Interviewer: The target is a PemK-like protein from Nostocaceae, with this sequence: MGSILWIDGNDVVVAVVTSAKPRTQTDVPLNDWAASGLRVASTVRLSRLNCLEQFLLLAKIGQISELDAKHLKEVWDLYIKPQF

The starting antibody Fv, numbered sequentially along each chain, is: VH: QVQLVQSGAEVKKPGASVKVSCKASGYTSAFSLVSWVRQAPGQGIEWMGWIAFFLGIPNYAQKVQGRVTMTTDRSTSTAYMDLRSLRSDDTAVYYCARYPLPPSEHSEDEEEMDVWGQGTTVTVSS VL: DVVMTQSPLSLPVTLGQPASISCRSSQSLLDEDGNNLLNWFQQRPGQSPRRLIYKASNRDSGVPDRFSGSGSGTDFTLKISRVEAEDVGFYYCMQDLHTPETFGGGTKVEIK

Predicted starting complex, target first:
Amino acid sequence: MGSILWIDGNDVVVAVVTSAKPRTQTDVPLNDWAASGLRVASTVRLSRLNCLEQFLLLAKIGQISELDAKHLKEVWDLYIKPQF
Amino acid sequence: QVQLVQSGAEVKKPGASVKVSCKASGYTSAFSLVSWVRQAPGQGIEWMGWIAFFLGIPNYAQKVQGRVTMTTDRSTSTAYMDLRSLRSDDTAVYYCARYPLPPSEHSEDEEEMDVWGQGTTVTVSS
Amino acid sequence: DVVMTQSPLSLPVTLGQPASISCRSSQSLLDEDGNNLLNWFQQRPGQSPRRLIYKASNRDSGVPDRFSGSGSGTDFTLKISRVEAEDVGFYYCMQDLHTPETFGGGTKVEIK
Repeated sequence: MGSILWIDGNDVVVAVVTSAKPRTQTDVPLNDWAASGLRVASTVRLSRLNCLEQFLLLAKIGQISELDAKHLKEVWDLYIKPQF
Repeated sequence: QVQLVQSGAEVKKPGASVKVSCKASGYTSAFSLVSWVRQAPGQGIEWMGWIAFFLGIPNYAQKVQGRVTMTTDRSTSTAYMDLRSLRSDDTAVYYCARYPLPPSEHSEDEEEMDVWGQGTTVTVSS
Repeated sequence: DVVMTQSPLSLPVTLGQPASISCRSSQSLLDEDGNNLLNWFQQRPGQSPRRLIYKASNRDSGVPDRFSGSGSGTDFTLKISRVEAEDVGFYYCMQDLHTPETFGGGTKVEIK
């Protein structure tokens, strides 16, 4: 299961979504996981990125809330963005 | 050296609420999890939930869902657990544990031993 | 819920001798990265719990090397190679792969 971070032509970059608790500083727990269509409390692993062709996306389960998108961006800016 | 200091023991009647604090003294990373567990007299350890300290995002055990609220205050490095509608079977020692999150899953050399509070005894009796 | 079953429930040991505690989970604890998310905790009399082992076999900082963990999937073992008086207390396994996090029932280690 993954959360789409951006689209690049026919490809998408996704981050892994897991039901395990955060284990690193780049694991972001979702506040609004239920409203986003997830059945259990879930965490986005920003360290676990995949580039996929869009046709490999089998279903859309829901959408990340505005608040959770803000949290993802904040962690990205603190730990991923400055390292480039 | 990080120490977690919890609020003092409480005696409550059924139906009341209790709020336990868990303050870190010394340096600790804002990127940490705070877990709350409890231990009823003569029994094992029961998980109640965790809260991501920096973002303030909790995950609660289903058994206490709806009766518990976990919060954090970054300015005082304190976590809180508020348990409402107390019942006699909520009588227990409540512990917080704080675990700093490493930058990478592969950083096995980090001094990431979890730190525990001293415990807060909550007694619920009529 | 994942059930964590410990054995024995009581473990009287002689000072200087080895001790072994078993933990079995009702579901596999192997995660997507090949790690077993099984922890061992020690609780000395009158004290807060302390984590000894994480990911089945890694000792936490400051934990003596006489403690070791092993196992995979559903079967795990905590060993104390040479029991010391300070090792008296309760030992718990805990899994944190599956929600909710669950603990074993505990094993009491005491000196006979």

Designer: Every structure here is predicted, and every binding outcome is inferred from those predictions, not measured.

Interviewer: What happens with VH Phe54Leu and Ile57Val, both in CDR-H2?

Designer: The variant ranks higher and becomes the best design so far. VH Leu54 gives up the phenylalanine's packing against target Glu74 and Leu78, while VH Val57 keeps target Pro29 and Asn31 but leaves His71. These lost contacts do not explain the gain.

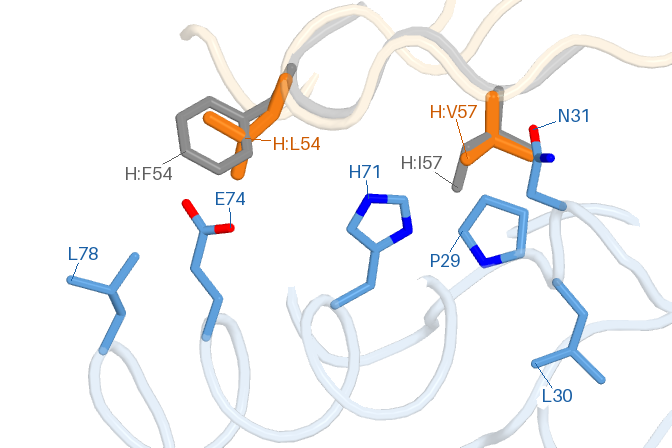
VH Phe54Leu and Ile57Val near target Pro29, Asn31, His71, Glu74 and Leu78, with old side chains gray, new ones orange and target residues blue. Each close-up shows one of several predicted models, with close polar atoms joined by dashes; a bond that most other predictions lack is treated as absent in the text.

Interviewer: Building on that, what about VH Val57Thr and Ser104Gln with VL Leu97Val?

Designer: Predicted binding is essentially unchanged, so none is kept. Threonine, branched like valine, rests against the same target Pro29 and Asn31. The other positions, in CDR-H3 and CDR-L3, only graze the target before and after.

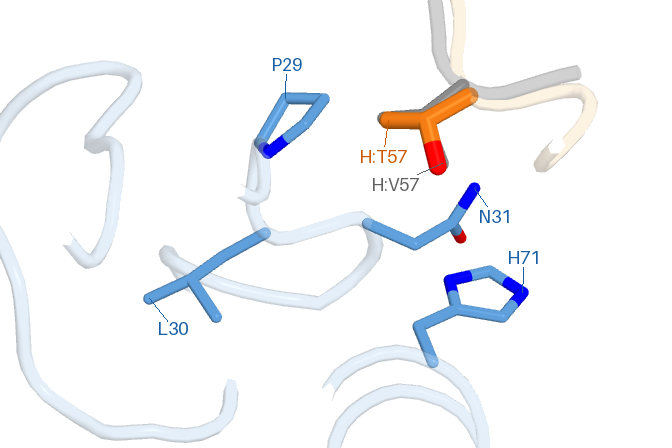
VH Val57Thr beside target Pro29, Leu30, Asn31 and His71.

Interviewer: How do VL Asp31Glu, Asp96Tyr and Thr99Tyr fare?

Designer: They rank lower. VL Glu31 preserves the salt bridge to target Arg23, and VL position 99 stays peripheral. In CDR-L3, Tyr96 still lies against target Lys21 but cannot pair with its charge. That may contribute, as may the loss of VL Glu32's bridges to target Arg23 and Arg45.

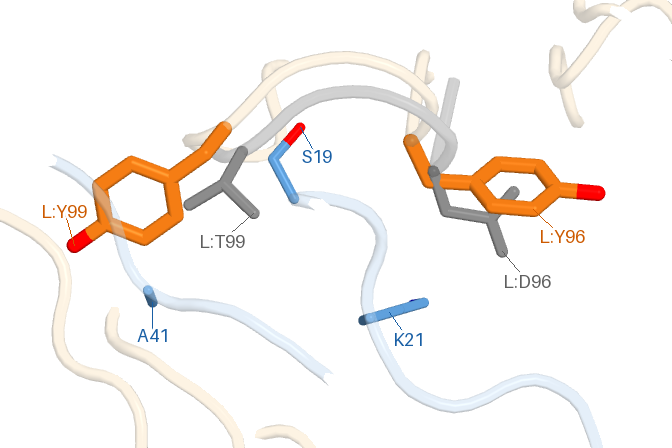
VL Asp96Tyr and Thr99Tyr with target Ser19, Lys21 and Ala41.

Interviewer: And VH Phe31Arg with Val57Asp?

Designer: That is a large predicted loss. In CDR-H1, Arg31 keeps the packing against target Gln25 and Tyr79 and adds hydrogen bonds to the target backbone. VH Asp57 hydrogen-bonds to target His71, but leaves Pro29 and sits near Asp68. Repulsion between the aspartates is plausible, though neither substitution is isolated.

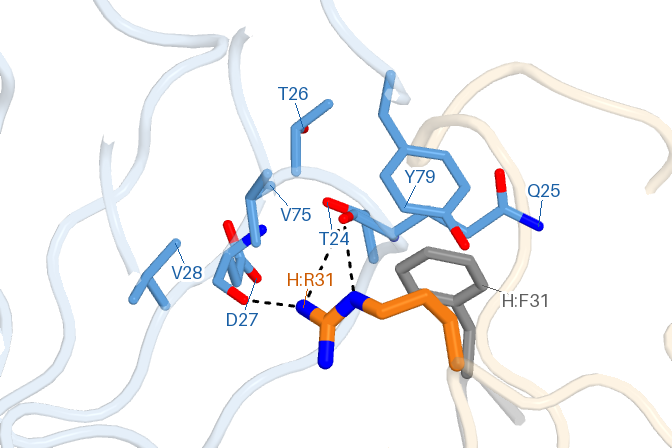
VH Phe31Arg among target Gln25, Asp27, Val75 and Tyr79.

Interviewer: What comes of VH Leu101Ile and VL Asp31Ile?

Designer: Predicted affinity falls. In CDR-H3, Leu101 lies along the target loop from Pro22 to Gln25, whereas isoleucine, branching closer to the backbone, covers only Thr24 and Gln25. VL Ile31 forfeits the salt bridge to target Arg23, and its acidic CDR-L1 neighbours also lose bridges. Either change could be responsible.

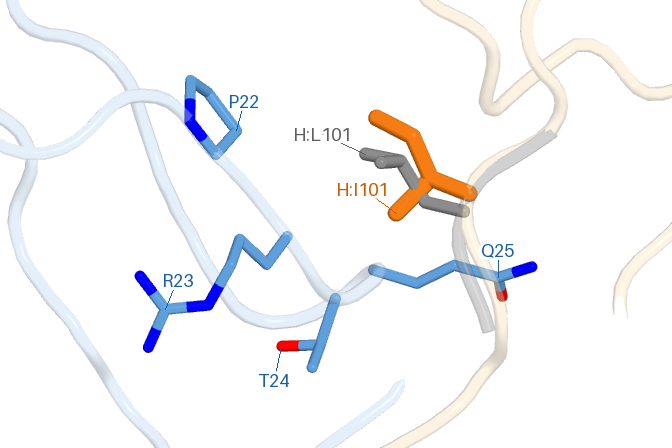
VH Leu101Ile along target Pro22, Arg23, Thr24 and Gln25.

Interviewer: Suppose VH Phe31Thr and Leu101Asn come with VL Glu32Trp?

Designer: The variant ranks far lower. Its placement on the target is too uncertain to describe new contacts. The original VH residues supply hydrophobic packing around target Gln25, and VL Glu32 pairs with target Arg23 and Arg45, so replacing them together may remove too much support.

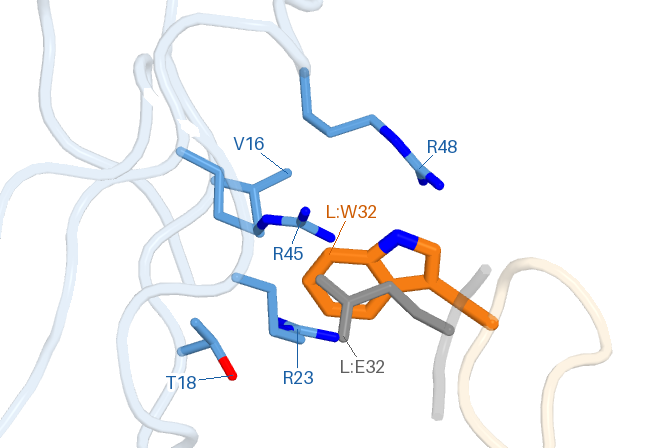
VL Glu32Trp, with the variant laid onto the earlier design's pose, near target Arg23, Arg45 and Arg48.

Interviewer: What about VL Leu37Tyr, His98Gly and Thr99Ser?

Designer: The modelled interface improves, making this the best design so far. In CDR-L1, Tyr37 retains leucine's packing against target Arg23 and adds a hydrogen bond to it. VL Gly98 and Ser99 make no lasting contact, and VL Glu32 loses its salt bridges. The new bond may help, but the CDR-L3 substitutions could also matter through loop shape.

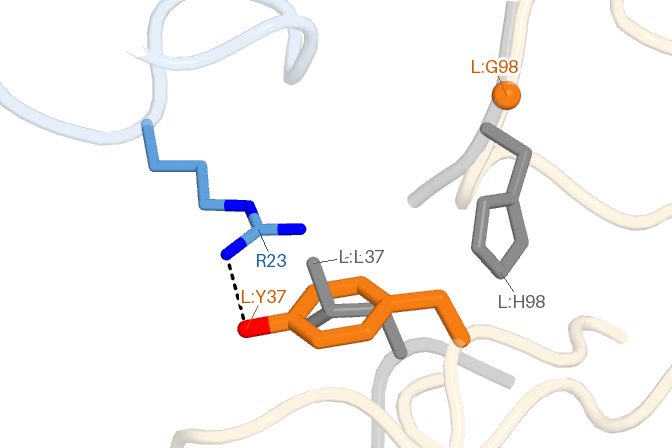
VL Leu37Tyr and His98Gly with target Arg23.

Interviewer: From there, how does VH Leu55Asn do with VL Tyr37Phe and Glu101Phe?

Designer: Predicted binding is sharply reduced. VH Asn55 still meets target His71, and VL Phe37 keeps its packing against target Arg23 without the hydrogen bond. In CDR-L3, Phe101 touches target Lys21 but loses the salt bridge. Crowding a lysine while removing a countercharge is probably costly, although its share is uncertain.

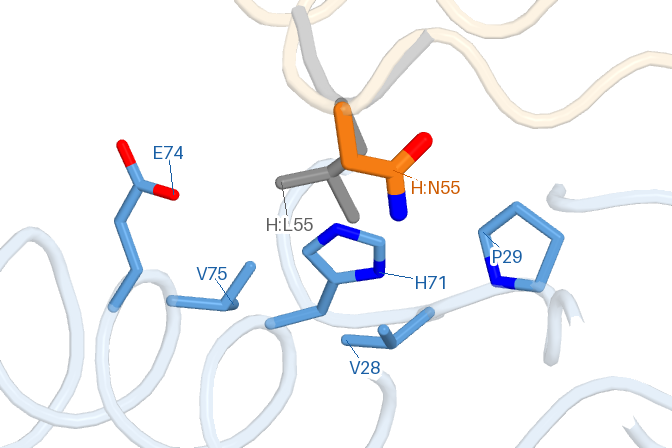
VH Leu55Asn near target Pro29, His71, Glu74 and Val75.

Interviewer: And VH Pro103Asp with VL Asp33Arg and Tyr37Ser?

Designer: This one ranks lower. VH Asp103 trades packing against target Gln25 for a salt bridge and backbone hydrogen bond with Arg23, which VL Ser37 now scarcely reaches. VL Arg33 loses the aspartate's bridge to that arginine and brings positive charge near target Arg45 and Arg48, a likely penalty.

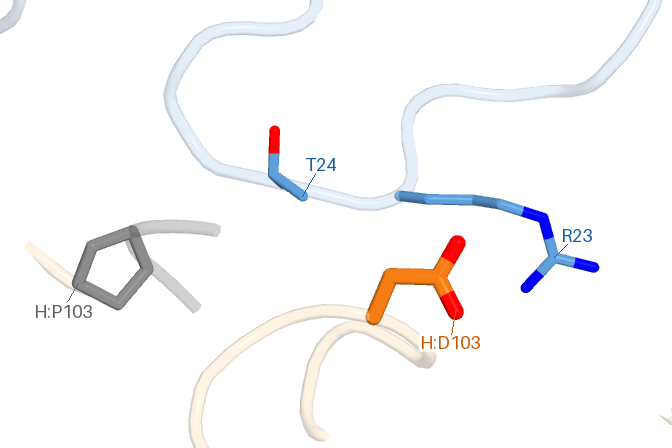
VH Pro103Asp beside target Arg23 and Thr24, with the old binder laid onto the new pose.

Interviewer: What do VH Pro58Gly, Leu101Asn and Pro102Leu do?

Designer: The modelled interface deteriorates. VH position 58 has little contact to lose. VH Asn101, however, retains only target Arg23, giving up Pro22, Thr24 and the backbone hydrogen bond to Gln25. The backbone bond from VH position 102 moves from target Gln25 to Arg23, suggesting that CDR-H3 slips along the target loop.

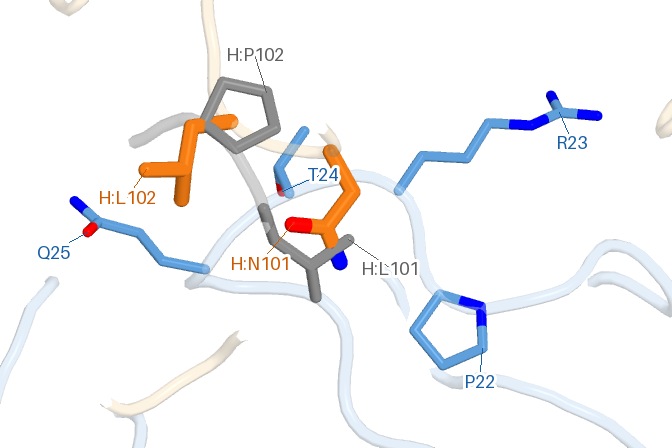
VH Leu101Asn and Pro102Leu against target Pro22 through Gln25.

Interviewer: How about VH Ala52Asp and Pro103Leu?

Designer: The ranking holds about level, and neither is carried forward. VH Asp52 sits more fully against target Pro29, and VH Leu103 reaches target Tyr79 as well as Gln25. Meanwhile VL Asp31 and Asp33 lose their bridges to target Arg23, perhaps cancelling the added packing.

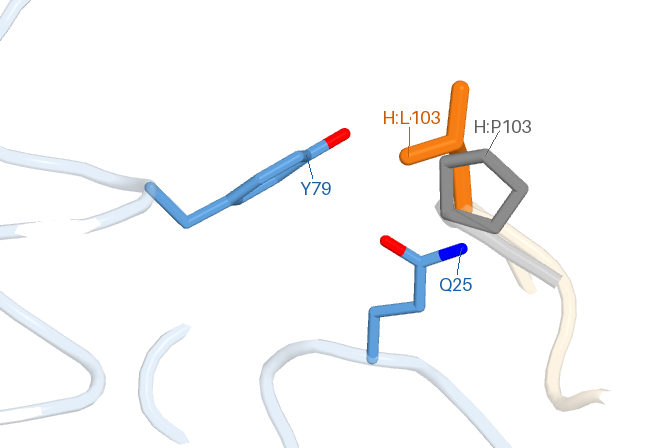
VH Pro103Leu with target Gln25 and Tyr79.

Interviewer: What if VH Val57Asp is paired with VL Asp96Glu?

Designer: Predicted affinity falls steeply. VL Glu96 preserves the packing and salt bridge with target Lys21. VH Asp57 keeps valine's contacts and hydrogen-bonds to target His71, but again approaches target Asp68. Both variants carrying it fare much worse, which strengthens the case for repulsion without proving it.

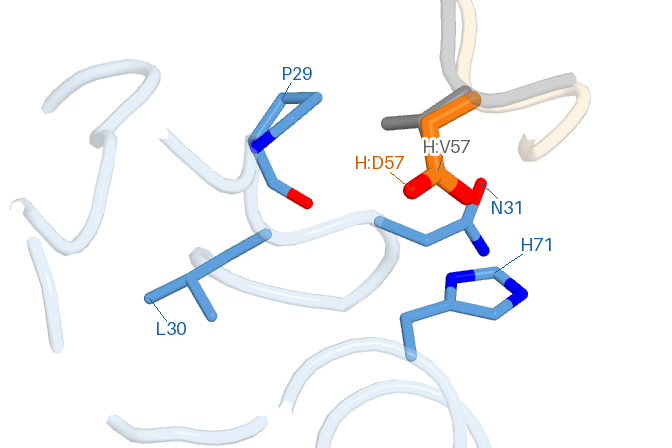
VH Val57Asp beside target Pro29, Asn31 and His71.

Interviewer: Where do VH Pro103Gly and Ser104His with VL Asp96Ala land?

Designer: They bring a predicted loss. VH His104 gains packing against target Thr24, Thr26, Ser47 and Tyr79, plus a hydrogen bond to Thr26. Yet VH Gly103 only skims target Gln25, VL Ala96 loses the bridge to target Lys21, and VH Glu105 loses its bridge to target Arg48. The extra packing apparently cannot compensate.

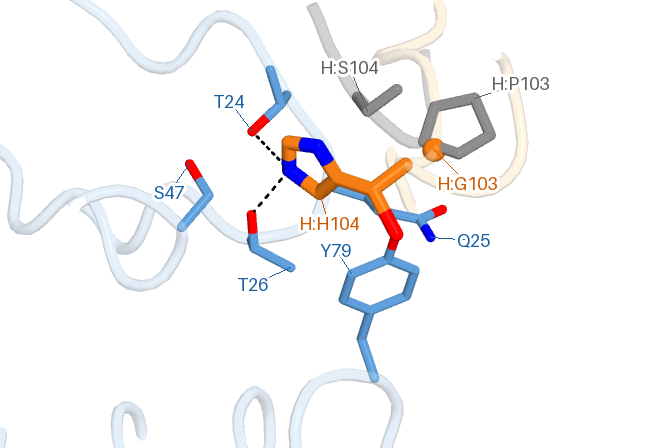
VH Ser104His and Pro103Gly among target Thr24, Gln25, Thr26, Ser47 and Tyr79.

Interviewer: And VH Pro103Val with VL Tyr37Ala?

Designer: Predicted binding stays much the same, so the best design so far stands. VH Val103 only brushes target Thr24 and Gln25, and VL Ala37 loses contact with target Arg23. VL Glu32 regains its bridges to target Arg23 and Arg45, possibly compensating. The tyrosine therefore seems dispensable here.

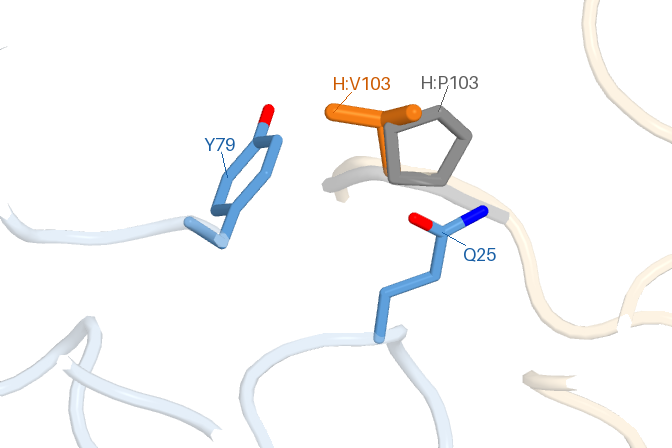
VH Pro103Val near target Gln25 and Tyr79.

Interviewer: What happens with VH Phe31Asn, Pro58Ala and Pro103Leu?

Designer: There is a predicted gain, and all are kept. VH Asn31 gives up packing against target Gln25 and Leu78, stays against Tyr79, and hydrogen-bonds to the Gln25 backbone. VH Ala58 and Leu103 make little or no contact. Elsewhere, VH Leu55, Leu101 and Glu105 gain packing, while VL Asp31 and Asp33 lose bridges to target Arg23. A small amide may suit the exposed backbone, but the credit cannot be separated.

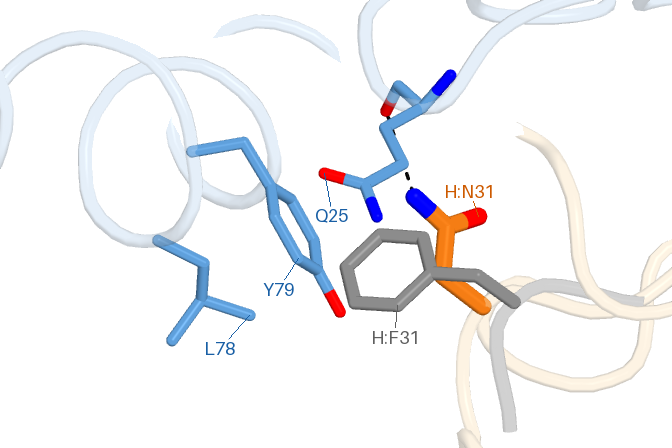
VH Phe31Asn with target Gln25, Leu78 and Tyr79.

Interviewer: Which design is best overall?

Designer: That last variant, which ranks far above the start and has a confidently predicted interface. It carries VH Phe31Asn, Phe54Leu, Ile57Val, Pro58Ala and Pro103Leu, with VL Leu37Tyr, His98Gly and Thr99Ser.

Its sequence is: VH: QVQLVQSGAEVKKPGASVKVSCKASGYTSANSLVSWVRQAPGQGIEWMGWIAFLLGVANYAQKVQGRVTMTTDRSTSTAYMDLRSLRSDDTAVYYCARYPLPLSEHSEDEEEMDVWGQGTTVTVSS VL: DVVMTQSPLSLPVTLGQPASISCRSSQSLLDEDGNNYLNWFQQRPGQSPRRLIYKASNRDSGVPDRFSGSGSGTDFTLKISRVEAEDVGFYYCMQDLGSPETFGGGTKVEIK

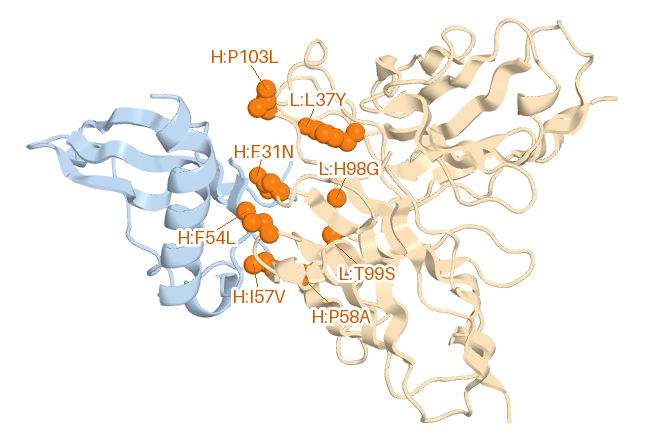
The whole final complex, with the target pale blue, the binder pale orange and side chains that differ from the start as orange spheres.

Interviewer: So what does this target want from a binder?

Designer: The predictions favor acidic side chains facing its basic residues: VL Asp96 and Glu101 at target Lys21, VH Glu105 at target Arg23 and Arg45, and VL Asp33 at target Arg48. Individual bridges to the arginines come and go, but every variant replacing an acidic partner of Lys21 ranks lower.

They also favor VH Leu101 along target Pro22 to Gln25, with VH Pro102 pairing backbone to backbone. Hydrophobic VH Leu33 and Trp50 cover target Lys21 and Pro22, and VH Leu55 meets the target helix at His71 and Val75. A small, neutral, branched residue suits VH position 57. VH Asn31 and VL Tyr37 accompany gains, while VH position 103 tolerates several aliphatic side chains.

The predictions argue against negative charge at VH position 57, positive charge at VL position 33, replacing VH Leu101, and trading a salt bridge to target Lys21 for more packing. Because the substitutions come in groups, each of these preferences remains an inference.